# Side-chain changes in a minibinder for a DUF4142 protein

The target was a DUF4142 domain-containing protein from Hyphomicrobiales.

Target sequence: MKPIRLLAASALFGSIATFAWAQSQVMSGQDFAAAAASSDMFEIQSSQLALEKAQNDSVKEFAQMMIDDHTKASEELKAAAEKDGVTVPTEMDEKHKAQLEQLNSAPTESFDAAYVTAQQAAHEEGVTLMTSFAESGQEAALKAHAAKTAPIIQTHLEHVQKLQAPQ

Starting minibinder: LLELILAILKIQMRIVKRLIQIYKRRKKRAAGDGRRQRRYKRIIKQLYQIFGNLFIQAMRVENAIAAQ

The two are predicted to dock like this:
């Protein structure tokens, strides 16, 4: 059976065996740390770009908060990972690299809207990541970091949802 | 190919997220019933385990699409 059909068949069956397999799978501390590190790097770098390119003062204020908060979160992630013996990648993943390139190439008149859209999507993903690992993670310091960070990311999501881009 | 797999994973994630919300409400309504509260807490933890796995798999597929 082709790999795509195998994955689709697993999804379609929704069987007790498929559910039991999914229950035995838990996000590893390494998967969490890689995802969180890539997200922090994206938030910092995309927000540095917004300080240069955004036209709306409220968008620039949000961007500064992202730099400050995600720099601190990145430092805390590294400390938690060290305690748990987990390696933290130093480079963004391919998805975040592509998203950063997209923002960098956005026309001036549409930059603010593109940034706010990207920030809303990234923070929806961030709340999911942090909440899931806070509930089910097995590495103690990384789990505590996820639990602390989740409400902060939720607050950021609420802020970005209220932003209006000039258009 | 990869886009179809990602769409399926996102549907599964939405379903699990709804189930988490349902069981959180059930747990709140079971205030004062310690046995039901512990059962619902266990179910919610299991649902977050499933959600985290789906999230990582979706992220891996998204990264594979971006690398093309």
């Amino acid at each position: 059976m082709k790999p795509i059909r195998l994955l689709a068949a697993s999804a379609l069956f929704g069987s007790i065996a498929t559910f039991a397999w999914a229950q035995s799978q838990v996000m590893s501390g390494q998967d969490f740390a890689a995802a969180a590190a890539s997200s922090d790097m994206f938030e910092i770098q995309s927000s540095q770009l917004a300080l240069e390119k955004a036209q709306n003062d409220s968008v620039k204020e949000f961007a500064q908060m992202m730099i400050d908060d995600h720099t601190k979160a990145s430092e805390e992630l590294k400390a938690a990972a060290e305690k748990d013996g987990v390696t933290v990648p130093t480079e963004m993943d391919e998805k975040h690299k592509a998203q950063l390139e997209q923002l960098n190439s956005a026309p001036t008149e549409s930059f603010d809207a593109a940034y706010v859209t990207a920030q809303q999507a990234a923070h929806e993903e961030g709340v999911t990541l942090m909440t899931s690992f806070a509930e089910s993670g097995q590495e103690a310091a990384l789990k505590a970091h996820a639990a602390k960070t989740a409400p902060i990311i939720q607050t950021h999501l609420e802020h970005v949802q209220k932003l209006q881009a000039p258009q | 190919l990869l886009e179809l797999i990602l769409a399926i994973l996102k549907i599964q994630m939405r379903i699990v997220k709804r189930l988490i919300q349902i069981y959180k409400r059930r747990k709140k309504r079971a205030a004062g019933d310690g046995r039901r509260q512990r059962r619902y807490k266990r179910i919610i933890k299991q649902l977050y385990q499933i959600f985290g796995n789906l999230f990582i798999q979706a992220m891996r597929v998204e990264n594979a699409i971006a690398a093309q």

Every structure and binding outcome described here was computed, and none was measured.

## The face of the binder's second helix

The first variant was Arg60Glu, in the binder's second helix, where the arginine formed a salt bridge with the target's Asp31. With this change, predicted affinity decreased. No reliable bound arrangement emerged, plausibly because glutamate put a negative charge beside another. The starting design remained the template, the best design so far and the basis for the next variant.

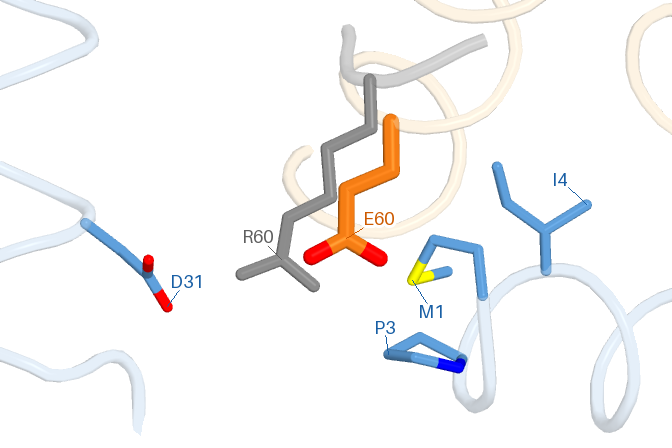
Arg60Glu with target Met1, Pro3, Ile4 and Asp31, showing the old side chain in gray, the new one in orange and the target's residues in blue. Here and below, any dashes link polar atoms that lie close in one sampled model; some don't hold up in repeat predictions, and the text doesn't count them.

Ile8Met/Phe55Tyr changed both helices. Ile8 had grazed the target's Ala11, while Phe55 rested against its Glu125 and Leu129. The pair was predicted to be neutral for binding and was not kept. Met8 made no lasting contact, and Tyr55 met the same partners as the phenylalanine, suggesting that this site could accommodate a hydroxyl on the ring.

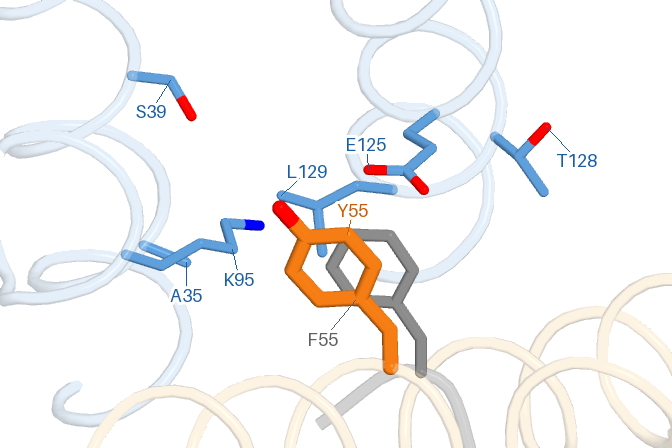
Phe55Tyr with target Ala35, Ser39, Lys95, Glu125, Thr128 and Leu129.

In Leu1Ala/Asn63Asp, the leucine had no stable target contact, whereas Asn63 lay against the target's Asp93 and hydrogen-bonded to the backbone of Glu94 and Lys95. This variant was probably a worse binder, and its placement was uncertain. Aspartate lacks the amide hydrogens of asparagine and would bring a negative charge to an acidic patch, although this pair could not isolate its effect.

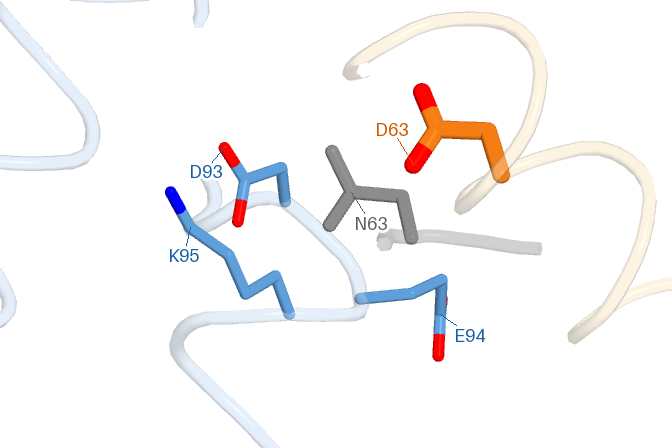
Asn63Asp with target Asp93, Glu94 and Lys95.

Met59Leu replaced a methionine that sat against the target's Ala35. Modelled binding showed a gain over the template. Leucine kept that contact, and the binder's Gln49 gained one with the target's Val26. A shorter, less flexible hydrophobic side chain may have seated the helix better against the small alanine. This variant became the template.

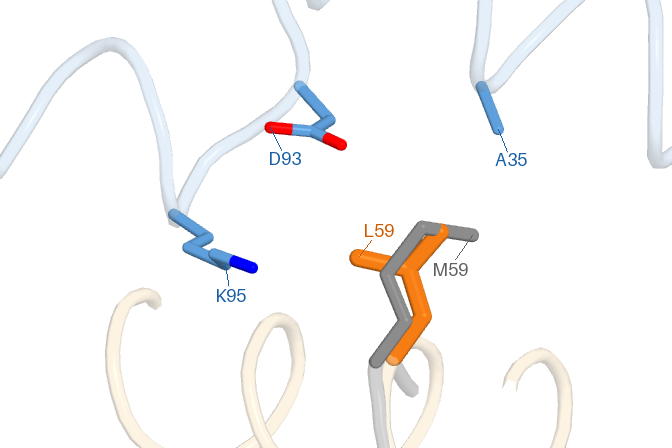
Met59Leu with target Ala35, Asp93 and Lys95.

## Around the target's Gln25, Asp31 and Ser132

Next came Gln49Asn/Gln57Lys. The binder's Gln49 hydrogen-bonded to the backbone of the target's Gln23 and Gln25 and touched Val26, while Gln57 only brushed the target's Trp21. With these changes, affinity was expected to fall. Asn49 kept the bond to Gln25 and met the target's Ser136 but lost Gln23 and Val26, and Lys57 settled against Trp21. The shorter reach of asparagine may have mattered, but the changes were not tested separately.

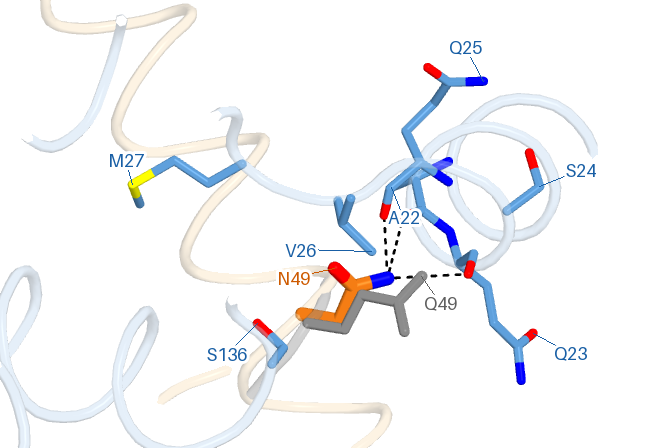
Gln49Asn with target Gln23, Gln25, Val26, Ser136 and nearby residues.

Tyr48Arg/Gly52Asn altered a tyrosine lying across the target's Thr131, Ser132 and Glu135, and a glycine in faint contact with its Met27 and Ser132. The combination was predicted to be strongly unfavorable, and it yielded no dependable complex. Losing the flat aromatic ring, crowding the space beside the glycine, or both could have been responsible.

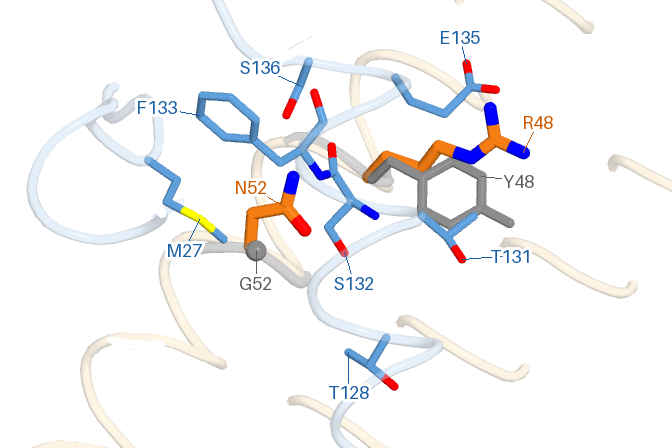
Tyr48Arg/Gly52Asn laid onto the template's pose, with target Met27, Thr131, Ser132, Glu135 and nearby residues.

Arg60Lys returned to the salt bridge with the target's Asp31. The prediction marked it as a neutral change, so the template kept its arginine. Lysine formed the same bridge. Together with the glutamate result, this suggested that charge mattered more here than the particular shape of arginine.

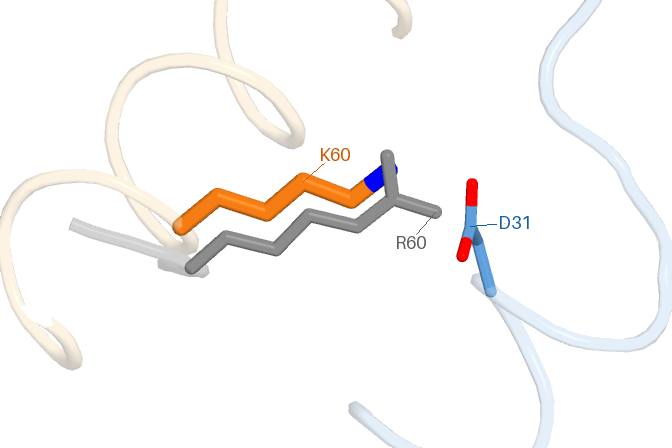
Arg60Lys with target Asp31.

## The middle of the interface and the binder's first helix

Tyr48Phe/Phe55Trp changed two aromatic residues. Tyr48 covered the target's Thr131, Ser132 and Glu135, and Phe55, in this template, touched its Glu125, Thr128 and Leu129. Computed binding showed a large loss. Phe48 retained the tyrosine's partners, while Trp55 kept Leu129, gave up Glu125 and Thr128, and reached the target's Ala35. The larger ring may have fitted poorly, though the missing hydroxyl at position 48 could also have contributed.

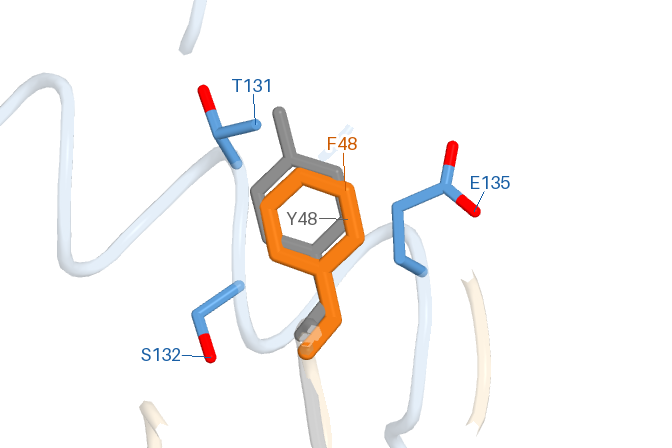
Tyr48Phe with target Thr131, Ser132 and Glu135.

In Ile56Gln/Asn63Gln, the isoleucine had rested on the target's Met27 and Asp31, and the asparagine had bonded to the backbone of its Glu94 and Lys95. Predicted affinity dropped sharply, and the binder could not be placed with confidence. Gln56 put a polar group where a hydrophobic one had met methionine, and Gln63 held its amide one carbon farther out. Either might have disrupted the fit.

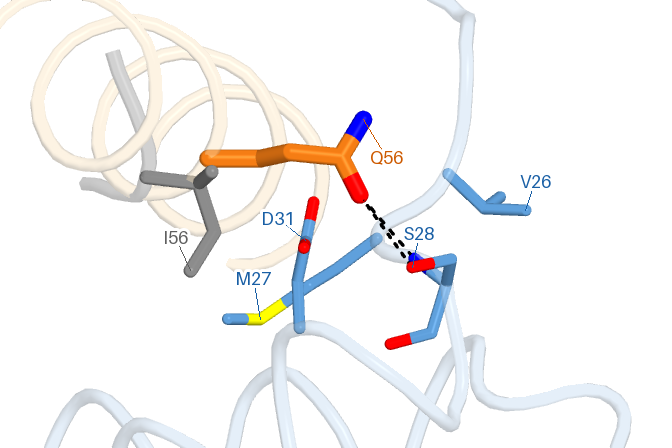
Ile56Gln with target Val26, Met27, Ser28 and Asp31.

Gln12Leu lay in the binder's first helix, where the glutamine touched the target's Thr18. The change was unfavorable for predicted binding. Leucine made no consistent contact with the target. Losing the Thr18 contact may have contributed, but so peripheral a contact offered only a weak explanation.

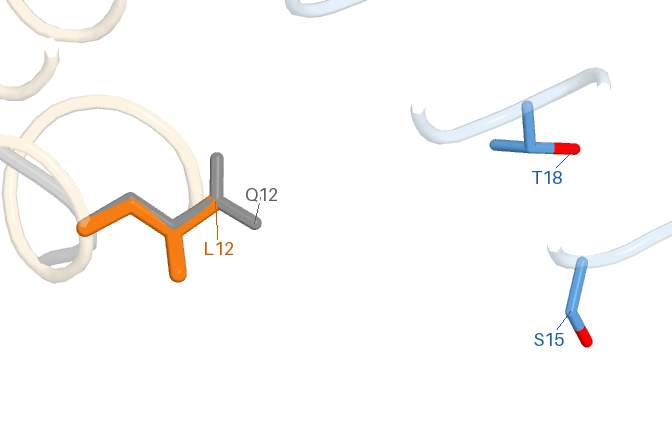
Gln12Leu with target Ser15 and Thr18.

Gly52Asp added a side chain where the glycine had just skimmed the target's Met27 and Ser132. The result was probably a weaker binder. Asp52 pressed against both residues and hydrogen-bonded to the target's Ser132 and Ser136, but the binder's Phe55 lost its contact with Thr128. The new bonds apparently did not repay the cost of fitting a charged group into a tight space. Added contacts alone did not make a better design.

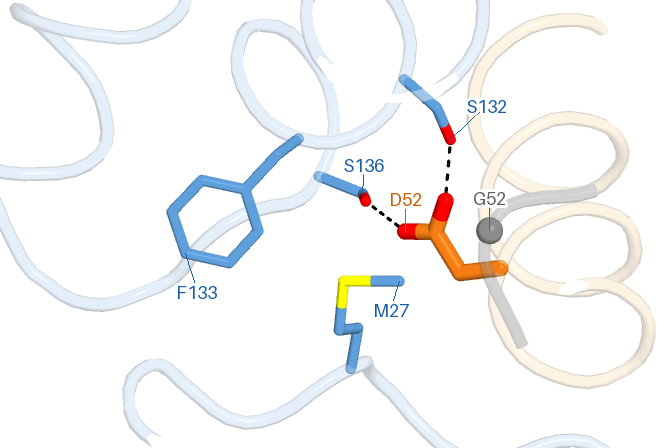
Gly52Asp with target Met27, Ser132, Phe133 and Ser136.

Phe55Val replaced the ring that spanned the target's Glu125, Thr128 and Leu129. Modelled binding fell far below that of the template, with no convincing bound structure. Valine was probably too short to cover this surface, and its branching near the backbone also suits helices less well. Of the replacements tried here, only tyrosine, the closest in shape, had appeared in a variant that held its ground.

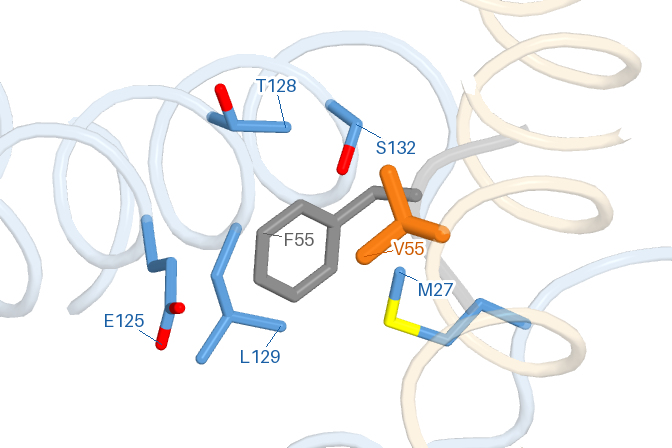
Phe55Val with target Met27, Glu125, Thr128, Leu129 and Ser132.

## The patch from the target's Asp93 to Lys95

Glu62Thr changed a glutamate that lay against the target's Lys95 and formed a salt bridge with it, while also sitting near the like charge of the target's Glu125. Affinity was predicted to decrease steeply, and no reliable pose was found. Threonine is short and uncharged, so losing the bridge and its packing probably outweighed any relief from repulsion.

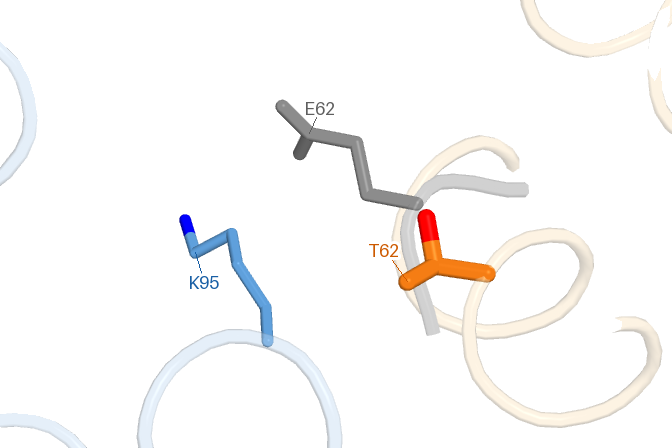
Glu62Thr with target Lys95.

Asn63Tyr exchanged the amide that touched the target's Asp93 and bonded to the backbone of Glu94 and Lys95. This was highly unfavorable in the prediction, which left the binder's position unresolved. A bulky ring was unlikely to reproduce hydrogen bonds made so close to the helix.

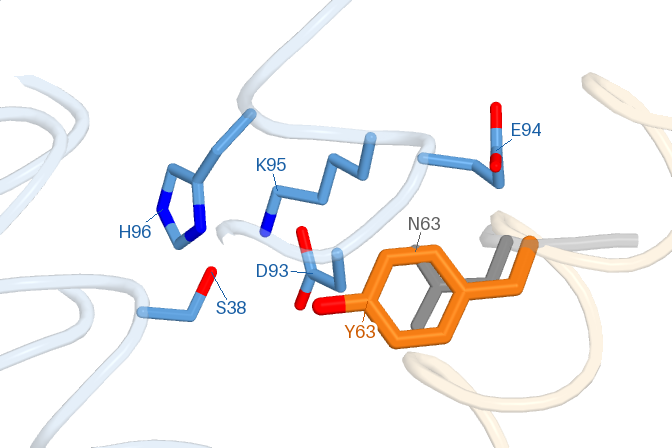
Asn63Tyr laid onto the template's pose, with target Ser38, Asp93, Glu94, Lys95 and His96.

Asn63Asp was then tried alone, against the same contacts with the target's Asp93, Glu94 and Lys95. It was probably a much worse binder, again without a trustworthy complex. Because aspartate is nearly the same size as asparagine, this pointed to chemistry as well as fit. The carboxylate could not donate a hydrogen bond and may have been repelled by Asp93 and Glu94.

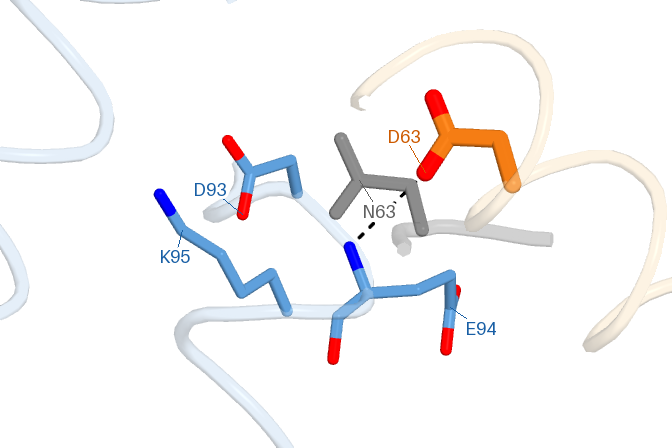
Asn63Asp with target Asp93, Glu94 and Lys95.

## Along the second helix from position 51 to 63

Phe51Leu/Arg60Lys combined a change at the phenylalanine resting on the target's Thr128 with one at the arginine paired with its Asp31. Computed binding showed a large gain over the template. Leu51 still touched Thr128, and Lys17, in the binder's first helix, now packed against that threonine and hydrogen-bonded to it. Lys60 only grazed Asp31, so a firm salt bridge there appeared dispensable.

Since Arg60Lys alone had been neutral, the gain probably came from Phe51Leu or from the two acting together. The smaller leucine may have made room for Lys17, although it was never tested alone. Both changes were carried into the new template.

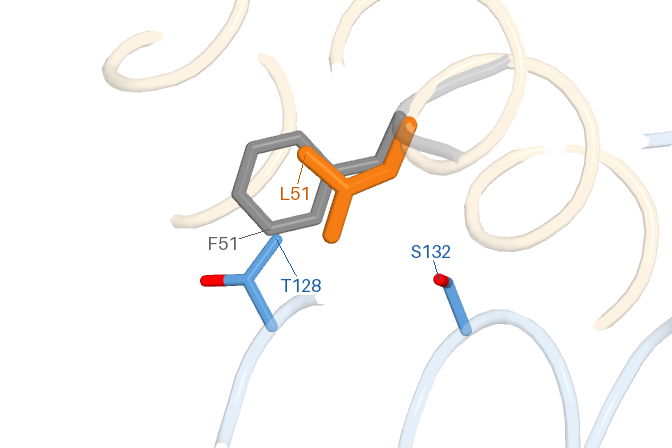
Phe51Leu with target Thr128 and Ser132.

Asn63His was made in this template, where the asparagine still met the target's Asp93 and the backbone of Glu94 and Lys95. Expected affinity fell greatly, and no bound arrangement was credible. Histidine can donate and accept hydrogen bonds, but its ring presumably could not present them in the same places as the small amide.

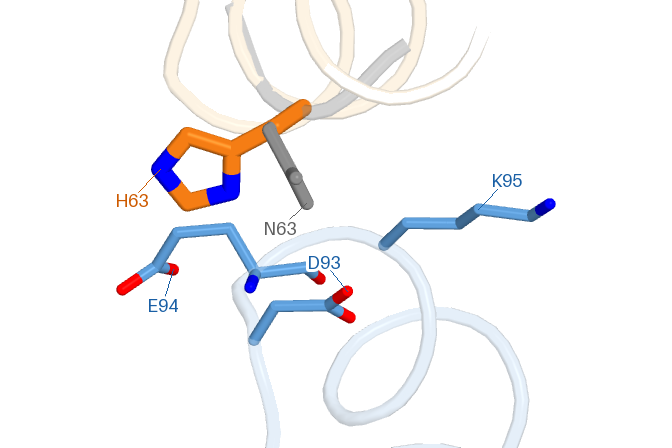
Asn63His laid onto the template's pose, with target Asp93, Glu94 and Lys95.

Gly52Glu replaced the glycine that lightly touched the target's Met27 and Ser132. It was predicted to be very unfavorable for binding. Glutamate contacted both residues and the target's Phe133, while the binder's Gln49 lost Val26. As with aspartate, filling this space cost a contact elsewhere, suggesting that an acidic side chain disturbed the close approach of the helix.

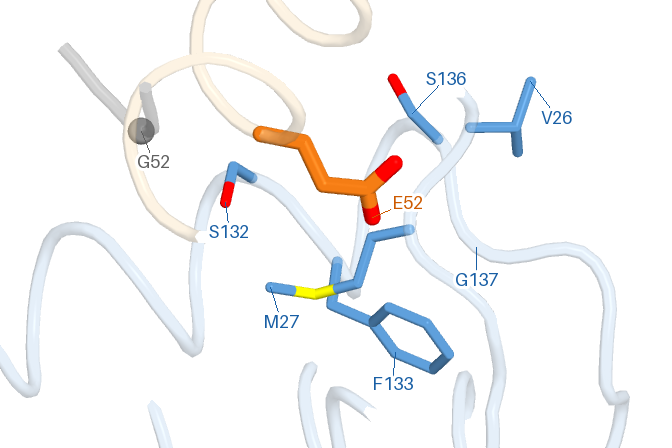
Gly52Glu with target Val26, Met27, Ser132, Phe133, Ser136 and Gly137.

## The interface as a whole

The best design was Phe51Leu/Met59Leu/Arg60Lys. It was predicted to bind far better than the starting design, and its interface was modelled with confidence.

Final sequence: LLELILAILKIQMRIVKRLIQIYKRRKKRAAGDGRRQRRYKRIIKQLYQILGNLFIQALKVENAIAAQ

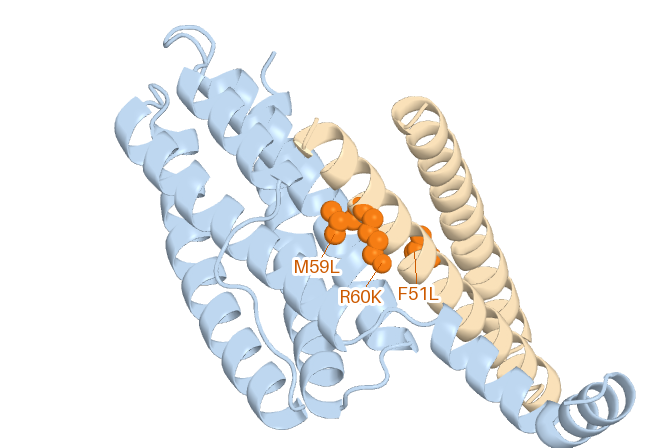
The final complex, with the target in pale blue, the binder in pale orange and the side chains that differ from the start as orange spheres.

The predictions favored a binder whose second helix carried most of the interface, with closely sized side chains along its middle. Leucine suited position 59 against the target's Ala35. Leucine at 51, introduced with Lys60, shared the target's Thr128 with the binder's Lys17. Position 55 favored a ring like phenylalanine's over the target's Glu125, Thr128 and Leu129, and glycine fared best at 52. The binder's Tyr48, Gln49 and Ile56 were also worth retaining, although they were changed only in pairs.

Among the polar contacts, the predictions favored Glu62 opposite the target's Lys95, and Asn63 against the backbone of its Glu94 and Lys95. Every variant that replaced that asparagine fared worse. Position 60 accepted arginine or lysine near the target's Asp31, and the first helix did better with Gln12 than with leucine. The changes to avoid, by these predictions, were acidic residues at binder positions 52, 60 and 63, bulky rings at 63, and short side chains such as valine at 55 or threonine at 62.